# Fitting an antibody to a charged helical site on a bacterial regulator

Charged and nonpolar groups sit side by side at this site, so a binder has to cover hydrophobic surface while finding partners for the polar groups it takes away from water. The target is a bacterial sensory transduction regulator family protein from Actinomycetes, possibly a single domain of it, and the binder is an antibody Fv. All structures and binding effects described here are computed, not measured in a laboratory.

Target sequence: MRVEAFVCRKPDENHEGVYRFLLNRNRRLYGVAYTLDNVGDIYLVGRMSLASVDAEEIDRVLGQVLEAVDSDFNTLLELGFRSSIQKSGNGGCRAVNR

Starting antibody: VH: QVQLQQSGPELVRPGVSVKISCKGSGHTFTSNGIHWVRQSHVKSLEWIGVIYPNVDYKNYNQRFKGKATMTVDKSSSTAYLELARLTSEDSAIYYCSRMGRYYDGDSDYWGQGTTLTVSS VL: DIMLTQSPLSLPVSLGDQASISCRSSQGLVNSNGINVLEWYLQKPGQSPKLLIYKASNRASGVPDRFSGSGSGTDFILKISRVEAEDLGVYYCFQVLRYPYTFGGGTKLEIK

Predicted structure:
Amino acid sequence: MRVEAFVCRKPDENHEGVYRFLLNRNRRLYGVAYTLDNVGDIYLVGRMSLASVDAEEIDRVLGQVLEAVDSDFNTLLELGFRSSIQKSGNGGCRAVNR
Amino acid sequence: QVQLQQSGPELVRPGVSVKISCKGSGHTFTSNGIHWVRQSHVKSLEWIGVIYPNVDYKNYNQRFKGKATMTVDKSSSTAYLELARLTSEDSAIYYCSRMGRYYDGDSDYWGQGTTLTVSS
Amino acid sequence: DIMLTQSPLSLPVSLGDQASISCRSSQGLVNSNGINVLEWYLQKPGQSPKLLIYKASNRASGVPDRFSGSGSGTDFILKISRVEAEDLGVYYCFQVLRYPYTFGGGTKLEIK
Repeated sequence: MRVEAFVCRKPDENHEGVYRFLLNRNRRLYGVAYTLDNVGDIYLVGRMSLASVDAEEIDRVLGQVLEAVDSDFNTLLELGFRSSIQKSGNGGCRAVNR
Repeated sequence: QVQLQQSGPELVRPGVSVKISCKGSGHTFTSNGIHWVRQSHVKSLEWIGVIYPNVDYKNYNQRFKGKATMTVDKSSSTAYLELARLTSEDSAIYYCSRMGRYYDGDSDYWGQGTTLTVSS
Repeated sequence: DIMLTQSPLSLPVSLGDQASISCRSSQGLVNSNGINVLEWYLQKPGQSPKLLIYKASNRASGVPDRFSGSGSGTDFILKISRVEAEDLGVYYCFQVLRYPYTFGGGTKLEIK
């Protein structure tokens, strides 16, 4: 079983700085990790064994995804979206269709 | 309304270490990167690195790895720059800065600078 | 590292003159959205640097409209349409495209 959550689109600038941050954050995440898709958009991905998956494990994975995004969002904006940052805190770090 | 207050000037001999402080006031320290920049007569302005206290993240200019160590004390809203094994080439003015975010009239903020003189 | 080369190093002017300062980058400063992520700072005598221009051409809050930034890719220009005494100091370009962030060598604007 695989859980995927969109975090933000491909960074506008400072790609190495962003990816270094994400890799550093992955060291402190349990059962989930930041990943890039084939176009460079940033996701959090969690994987669970089908033999052991239950409601408690699903809740744990979703809780970590929400906590990671809440903790890291503003840092991601400053690192890779400074040119696009707005008061609404978006810059492309949510499901933005533009 | 954001102010960055740096520690006073330092005069030291070669080979020692020094720790410069940068105290923020009236703002959250948690989501902002604190940048360190030095200014010398020879190299002008050089970016040393950035520290993000909230997420325990640092990025150093490779030229300063092993020379500079950035830390933060969140309870006192104070960032620190430690410089090791000082030589005369480290004599400079050292600045801390919260660089600008361009929305909502936000501005950049700089400390007043800390002059470091390394002499024999 | 991205190198920024400023010219001239020193620019003597009379008050009221137009001034033009160049910044050339060793690499293009355009981001993934076509935006040039170059900044200009002014450091007045005895003061810390202060942001003037961001994204190559946008004036920071409180910066007079006699300051204008232009250019793209590798070549950028800061112009001052009518120099005033408060404009004297050293001007630096600064790139925020990628780490390590780097400054230009500076251009000192001074009275003839």

Numbering is sequential along each chain, and antibody residues are marked heavy or light. At the outset, the heavy chain lies against helical target residues including Phe21, Thr75, Glu78 and Leu79, while the light chain meets the target loop from Asp12 to Asn14. Both reach target Arg82. Each round mutates the parent, meaning the best design so far, and is judged against it.

## Round 1: heavy M99L

Heavy Met99, in CDR-H3, only grazes target Arg82. With M99L, interaction with the target is predicted to be favoured, and the variant becomes the parent. The leucine rests against target Arg82, so a branched, less flexible hydrocarbon probably fits this space more snugly.

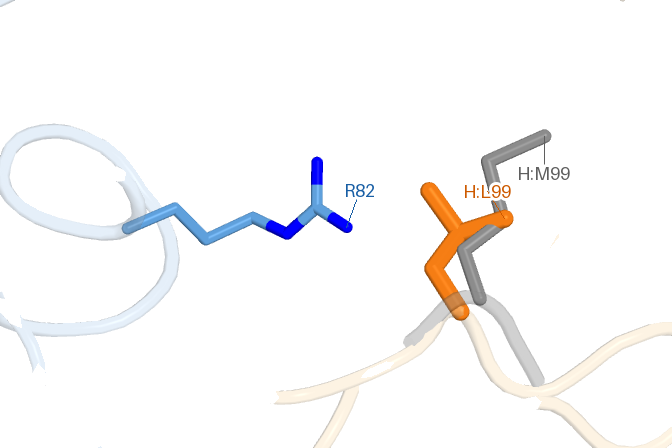
Heavy M99L beside target Arg82, with the old side chain in gray, the new one in orange and the target in blue. Here and below, any dashes link polar atoms that lie close in one sampled model; the text goes by what most predictions agree on, which may be fewer bonds.

## Round 2: heavy Y52P / light N31R

Heavy Tyr52, in CDR-H2, covers target Thr75, Glu78 and Leu79 and hydrogen-bonds to the glutamate. Light Asn31, in CDR-L1, lies against target Asp12 and hydrogen-bonds to target Glu13 and Ser83. With both replaced, the antibody is expected to bind far worse, and the parent stays. No reliable complex emerges. Losing either the aromatic ring or the compact hydrogen-bonding amide could be responsible.

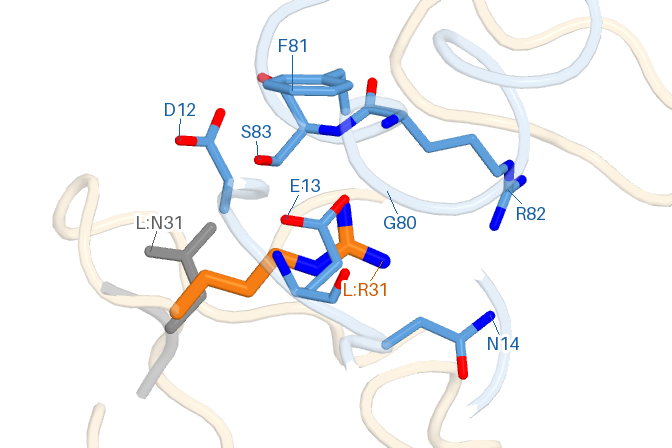
Light N31R laid onto the parent's pose, near target Asp12, Glu13, Asn14 and Ser83.

## Round 3: heavy D56E

Heavy Asp56, in CDR-H2, forms a salt bridge with target Arg28. D56E has essentially no effect on predicted binding and is not kept. The longer acid gives up the bridge and brushes target Asn24, while the heavy Val55 backbone gains a hydrogen bond to target Arg28. Either the exchange is even or the bridge contributes little.

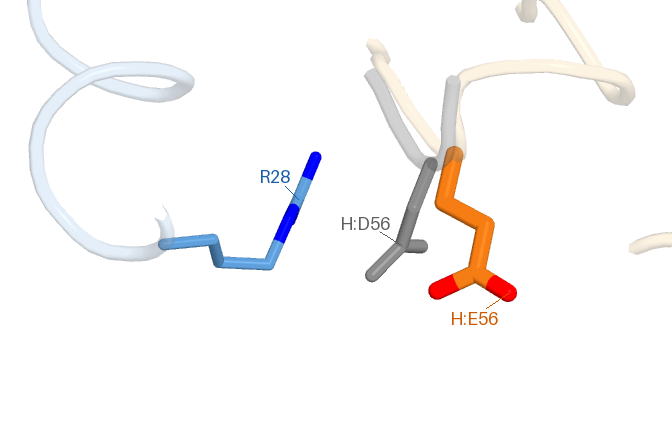
Heavy D56E with target Arg28.

## Round 4: light V37S/Y101R

Light Val37, in CDR-L1, makes glancing contact with target Glu13 and Ser83, as light Tyr101, in CDR-L3, does with target Asn14 and Leu79. The variant is modelled to associate far less readily than the parent and is dropped. Its placement on the target is uncertain. These residues may support the antibody's loops, but their effects cannot be separated here.

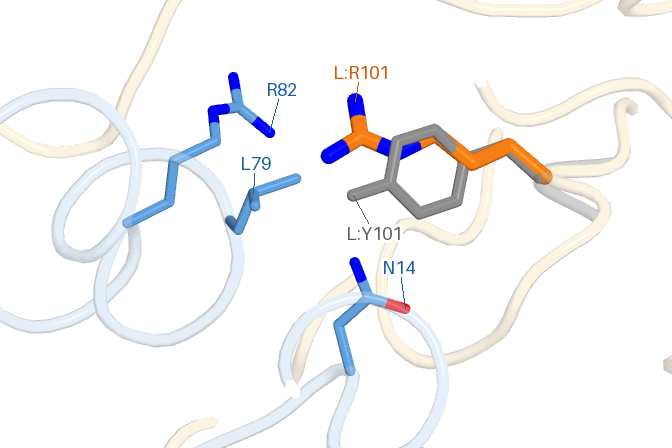
Light Y101R superimposed on the parent's pose, with target Asn14, Leu79 and Arg82.

## Round 5: heavy D104N / light R98H

Heavy Asp104, in CDR-H3, just reaches target Lys87, and light Arg98, in CDR-L3, just reaches target Asn14. Under this pair of mutations, the computed interaction is disfavoured, so the parent stands. Heavy Asn104 has no lasting contact, while light His98 still skims target Asn14. Such small changes in contact do not explain the loss.

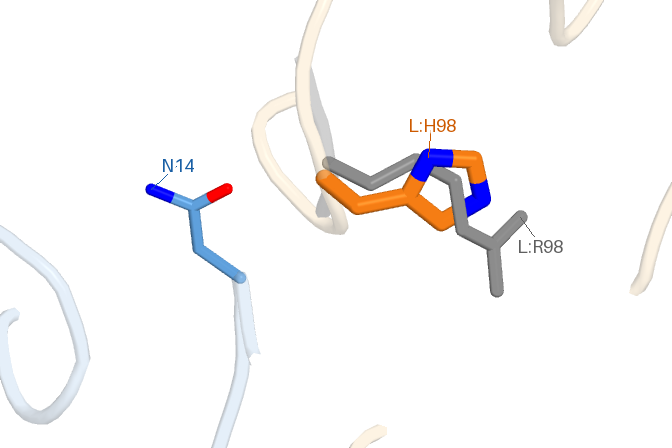
Light R98H with target Asn14.

## Round 6: light Y101K

Light Tyr101, at the edge of target Asn14 and Leu79, now changes alone. With lysine in place, the antibody is predicted to bind far worse, and the mutation is discarded. No dependable pose is found. Both variants with a positive charge here fare alike, which suggests that the ring has a structural role or that a cation sits poorly near target Arg82.

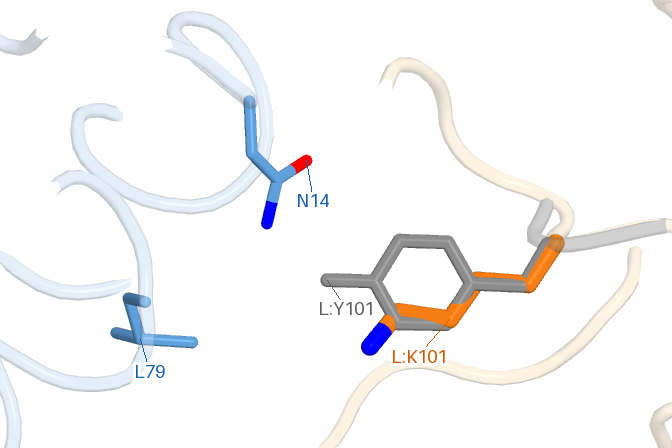
Light Y101K laid onto the parent's pose, with target Asn14 and Leu79.

## Round 7: heavy Y52F/R101P

Heavy Tyr52 covers target Thr75, Glu78 and Leu79, with its hydroxyl bonded to the glutamate. Heavy Arg101, in CDR-H3, pairs with target Glu78 in the starting design but only brushes target Ile85 in the parent. Y52F/R101P improves predicted binding, and both mutations carry forward.

Heavy Phe52 keeps the packing without the hydrogen bond, and heavy Pro101 settles against target Gln86. Heavy Tyr57 also trades target Gly17 and Leu79 for target Asn24. The ring seems sufficient for the helical patch, and proline may stiffen CDR-H3, though this round alone cannot divide the credit.

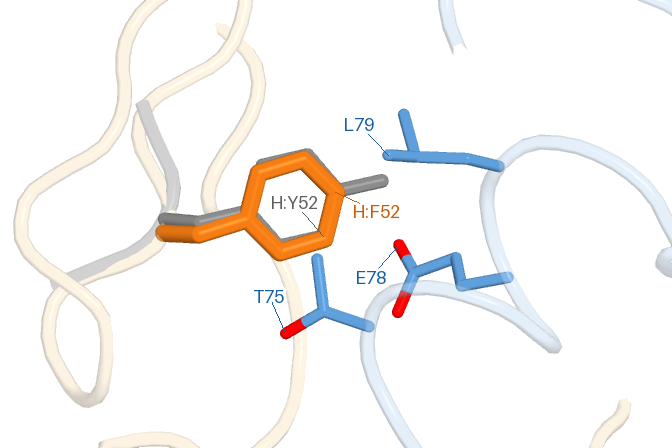
Heavy Y52F with target Thr75, Glu78 and Leu79.

## Round 8: heavy S31L

Heavy Ser31, in CDR-H1, sits against target Asn74. With S31L, the modelled interaction is about the same, and serine stays. Leucine makes only faint contact with that asparagine, apparently finding no pocket for its extra bulk.

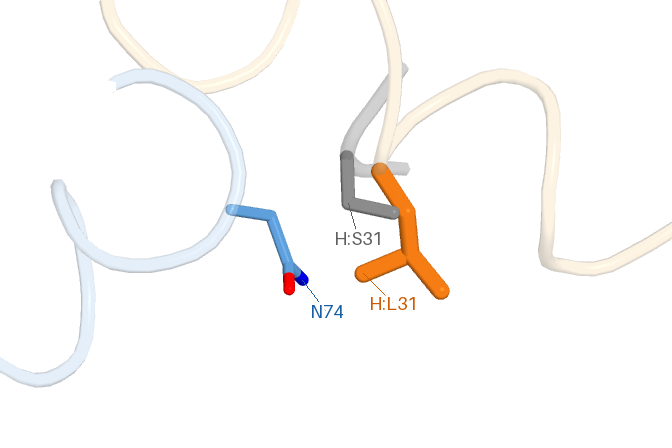
Heavy S31L with target Asn74.

## Round 9: heavy D104E / light V96Y

Heavy Asp104 skims target Lys87, while light Val96, in CDR-L3, presses against target Arg82. With both mutations in place, the antibody is expected to bind about as well, and neither is kept.

Heavy Glu104 makes no consistent contact. Light Tyr96 spreads across target Glu13, Arg82 and Ser83, and light Tyr101 gains a hydrogen bond to target Asn14. However, heavy Tyr57 leaves target Arg20, and the heavy Gly100 backbone loses its bond to target Arg82. The gains and losses may cancel.

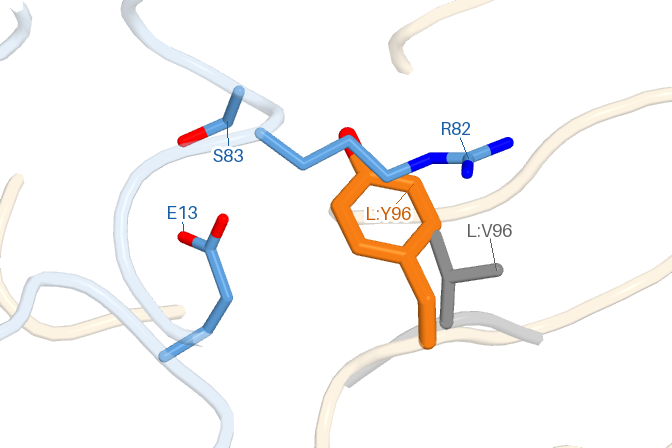
Light V96Y with target Glu13, Arg82 and Ser83.

## Round 10: heavy F52Y

This mutation returns the hydroxyl to heavy Phe52, which lies over target Thr75, Glu78 and Leu79. The variant is predicted to associate less readily, so phenylalanine remains.

The hydrogen bond to target Glu78 returns, while target Arg20 loses heavy Tyr57 and gains a like-charged neighbour in heavy Lys65. This single change isolates a preference for phenylalanine in the current parent. The hydroxyl may cost more to remove from water than its bond repays.

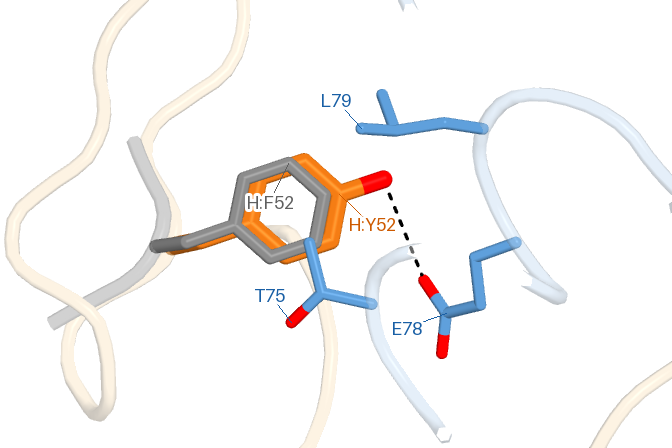
Heavy F52Y with target Thr75, Glu78 and Leu79.

## Round 11: heavy Y102R

Heavy Tyr102, in CDR-H3, lies against target Glu78 and Ile85 and hydrogen-bonds to the former. Under Y102R, the computed interaction is largely unaffected, and the parent is retained. The arginine approaches the like charge of target Arg82, while heavy Asn54 gains a hydrogen bond to the target Ser71 backbone. The tyrosine's contacts appear replaceable.

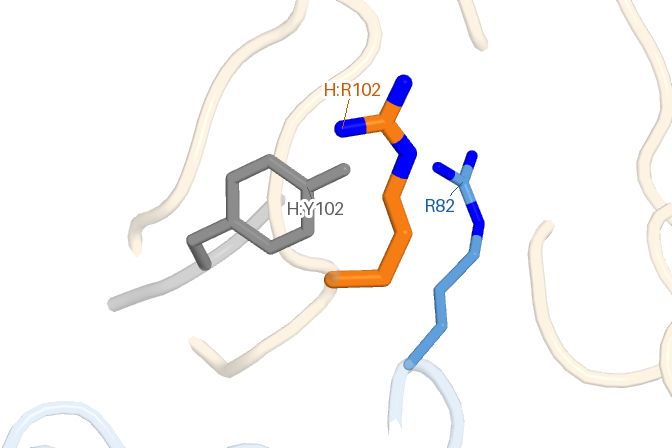
Heavy Y102R near target Arg82, with the parent laid onto the variant's pose.

## Round 12: heavy G33R/F52T

Heavy Gly33, in CDR-H1, bonds to target Glu78 through its backbone, and heavy Phe52 covers that glutamate along with target Thr75 and Leu79. With these substitutions, the antibody is predicted to bind far worse, and both are rejected. The complex cannot be modelled with confidence. Arginine may crowd the space that glycine leaves, threonine may be too small to replace the ring, or both.

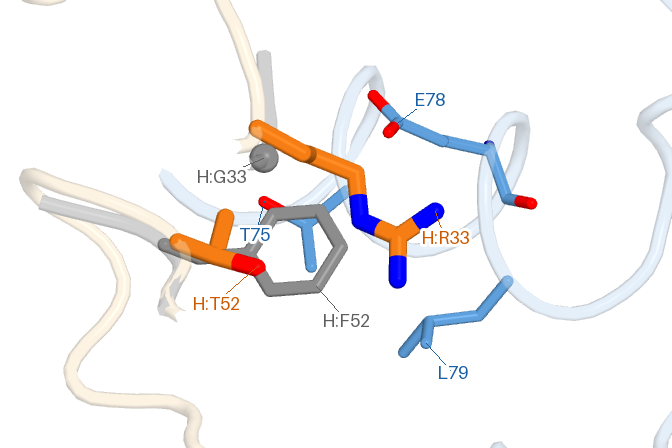
Heavy G33R/F52T laid onto the parent's pose, with target Thr75, Glu78 and Leu79.

## Round 13: heavy L99E/P101N

In this parent, heavy Leu99 has marginal contact with target Arg82, and heavy Pro101 rests on target Gln86. L99E/P101N weakens predicted binding and is set aside.

Heavy Glu99 forms a salt bridge with target Arg82 but also lies near target Glu78, and heavy Asn101 holds no stable contact. Heavy Tyr57 and Gly100 lose their links to target Arg20 and Arg82, respectively. Repulsion between the acids is a plausible cause, as is a looser loop.

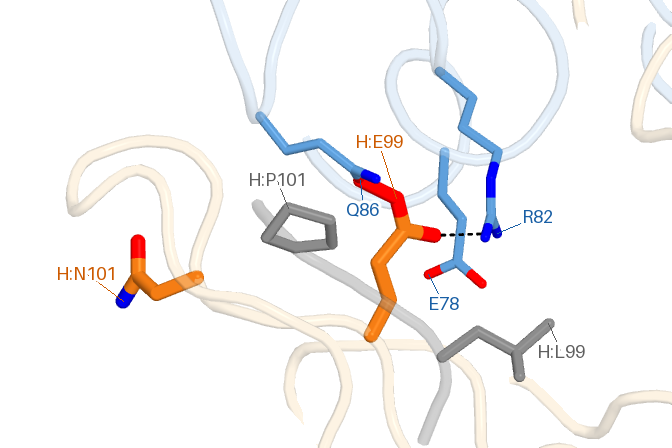
Heavy L99E/P101N with target Glu78, Arg82 and Gln86.

## Round 14: heavy N59T / light A60F

Heavy Asn59, in CDR-H2, grazes target Arg20, and light Ala60, in CDR-L2, has no regular target contact. The variant is modelled to associate more readily and becomes the parent.

Neither new residue engages the target consistently. Heavy Tyr57 leaves target Arg20, heavy Gly100 loses its bond to target Arg82, and light Tyr99 leaves target Gly17. The contacts do not account for the gain, and neither mutation can be credited alone.

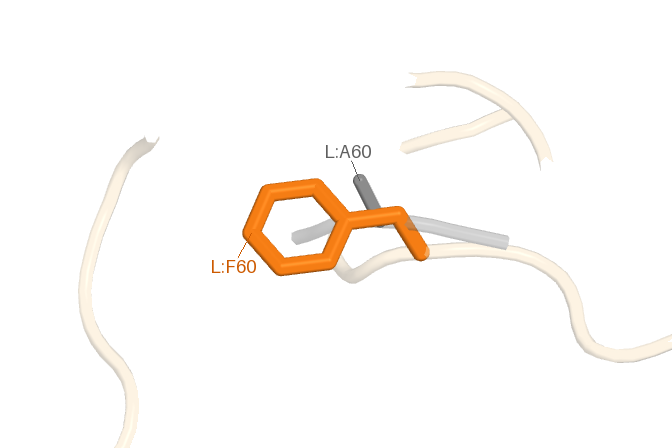
Light A60F, with no target residue close enough to be drawn.

## Round 15: light E39F

Light Glu39, in CDR-L1, makes a salt bridge with target Arg82. With E39F, interaction is predicted to be disfavoured, so glutamate stays.

The phenylalanine scarcely reaches the arginine, and heavy Pro101 loses its packing against target Glu78. New contacts elsewhere, with target Gly17, Leu77 and Ser83, apparently fail to make up for removing the arginine's counter-charge.

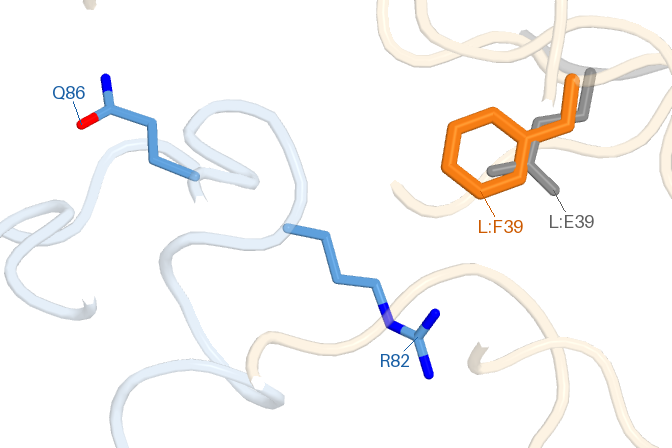
Light E39F with target Arg82 and Gln86.

## Round 16: heavy L99D

Heavy Leu99 now hydrogen-bonds to target Arg82 through its backbone. With aspartate in its place, the antibody is expected to bind worse, and leucine is kept.

Like the earlier glutamate, heavy Asp99 bridges to target Arg82 while sitting close to target Glu78. Heavy His35 loses its hydrogen bond to that glutamate, and heavy Pro101 comes away from target Ile85. This single mutation supports the inference that an acid here pays more in repulsion and lost hydration than a salt bridge returns.

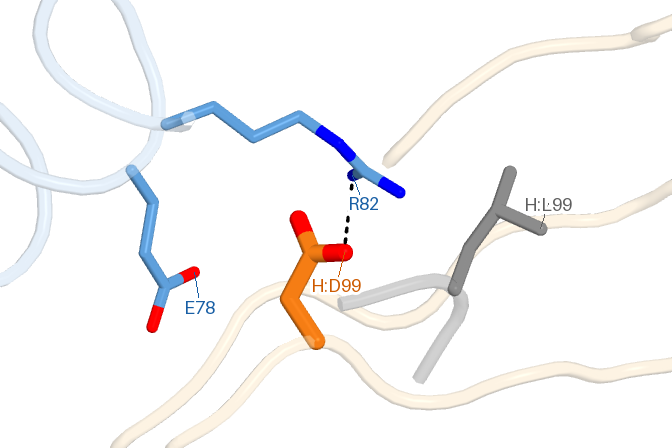
Heavy L99D with target Glu78 and Arg82, the parent laid onto the variant's pose.

## Round 17: heavy Y102V

Heavy Tyr102 shares a backbone-to-backbone hydrogen bond with target Lys87 in this parent. Y102V leaves predicted binding about the same and is not adopted. The valine has no persistent contact, while the heavy Asp56 backbone gains a bond to target Arg28. Since arginine is also tolerated, this position probably depends little on its side chain.

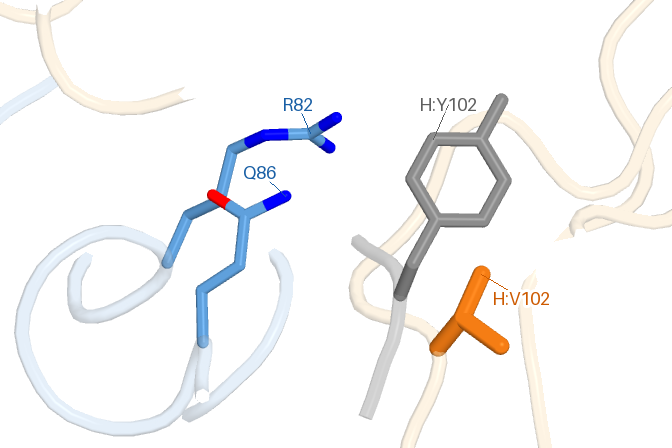
Heavy Y102V with target Arg82 and Gln86.

## The resulting design

The best design is the parent from round 14, carrying heavy Y52F/N59T/M99L/R101P and light A60F. It is predicted to bind far better than the starting antibody, and its interface is modelled with confidence.

Final antibody: VH: QVQLQQSGPELVRPGVSVKISCKGSGHTFTSNGIHWVRQSHVKSLEWIGVIFPNVDYKTYNQRFKGKATMTVDKSSSTAYLELARLTSEDSAIYYCSRLGPYYDGDSDYWGQGTTLTVSS VL: DIMLTQSPLSLPVSLGDQASISCRSSQGLVNSNGINVLEWYLQKPGQSPKLLIYKASNRFSGVPDRFSGSGSGTDFILKISRVEAEDLGVYYCFQVLRYPYTFGGGTKLEIK

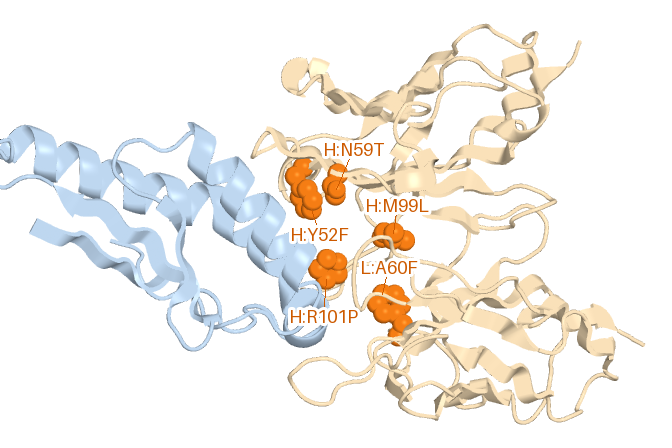
The whole final complex, with the target in pale blue, the antibody in pale orange and the side chains that differ from the start as orange spheres.

## What this target wants from a binder

On the helical face, the predictions favour nonpolar cover. Heavy position 52 does best with phenylalanine over target Thr75, Glu78 and Leu79, while heavy Val55 and Tyr57 cover target Phe21. Target Glu78 takes its hydrogen bonds from heavy His35 and the heavy Gly33 backbone.

Around target Arg82, they favour an acid at light position 39 and leucine at heavy position 99. Heavy Pro101 packs nearby, although it, heavy Thr59 and light Phe60 are supported only as parts of paired changes.

The target loop from Asp12 to Asn14 is held by hydrogen bonds from the small amides of light Asn31 and Asn33 and the backbones of light Ser32, Leu97 and Tyr99. Tyrosine is favoured at light position 101 despite its sparse contacts. The single substitutions tried at heavy positions 31, 56 and 102 make little predicted difference.

The predictions argue against an acid at heavy position 99, a positive charge at light position 101 and a ring in place of light Glu39. They also disfavour combinations that remove the ring at heavy position 52 while adding arginine at heavy position 33 or light position 31. A new salt bridge or hydrogen bond has to be weighed against its surroundings, especially where target Glu78 and Arg82 lie side by side.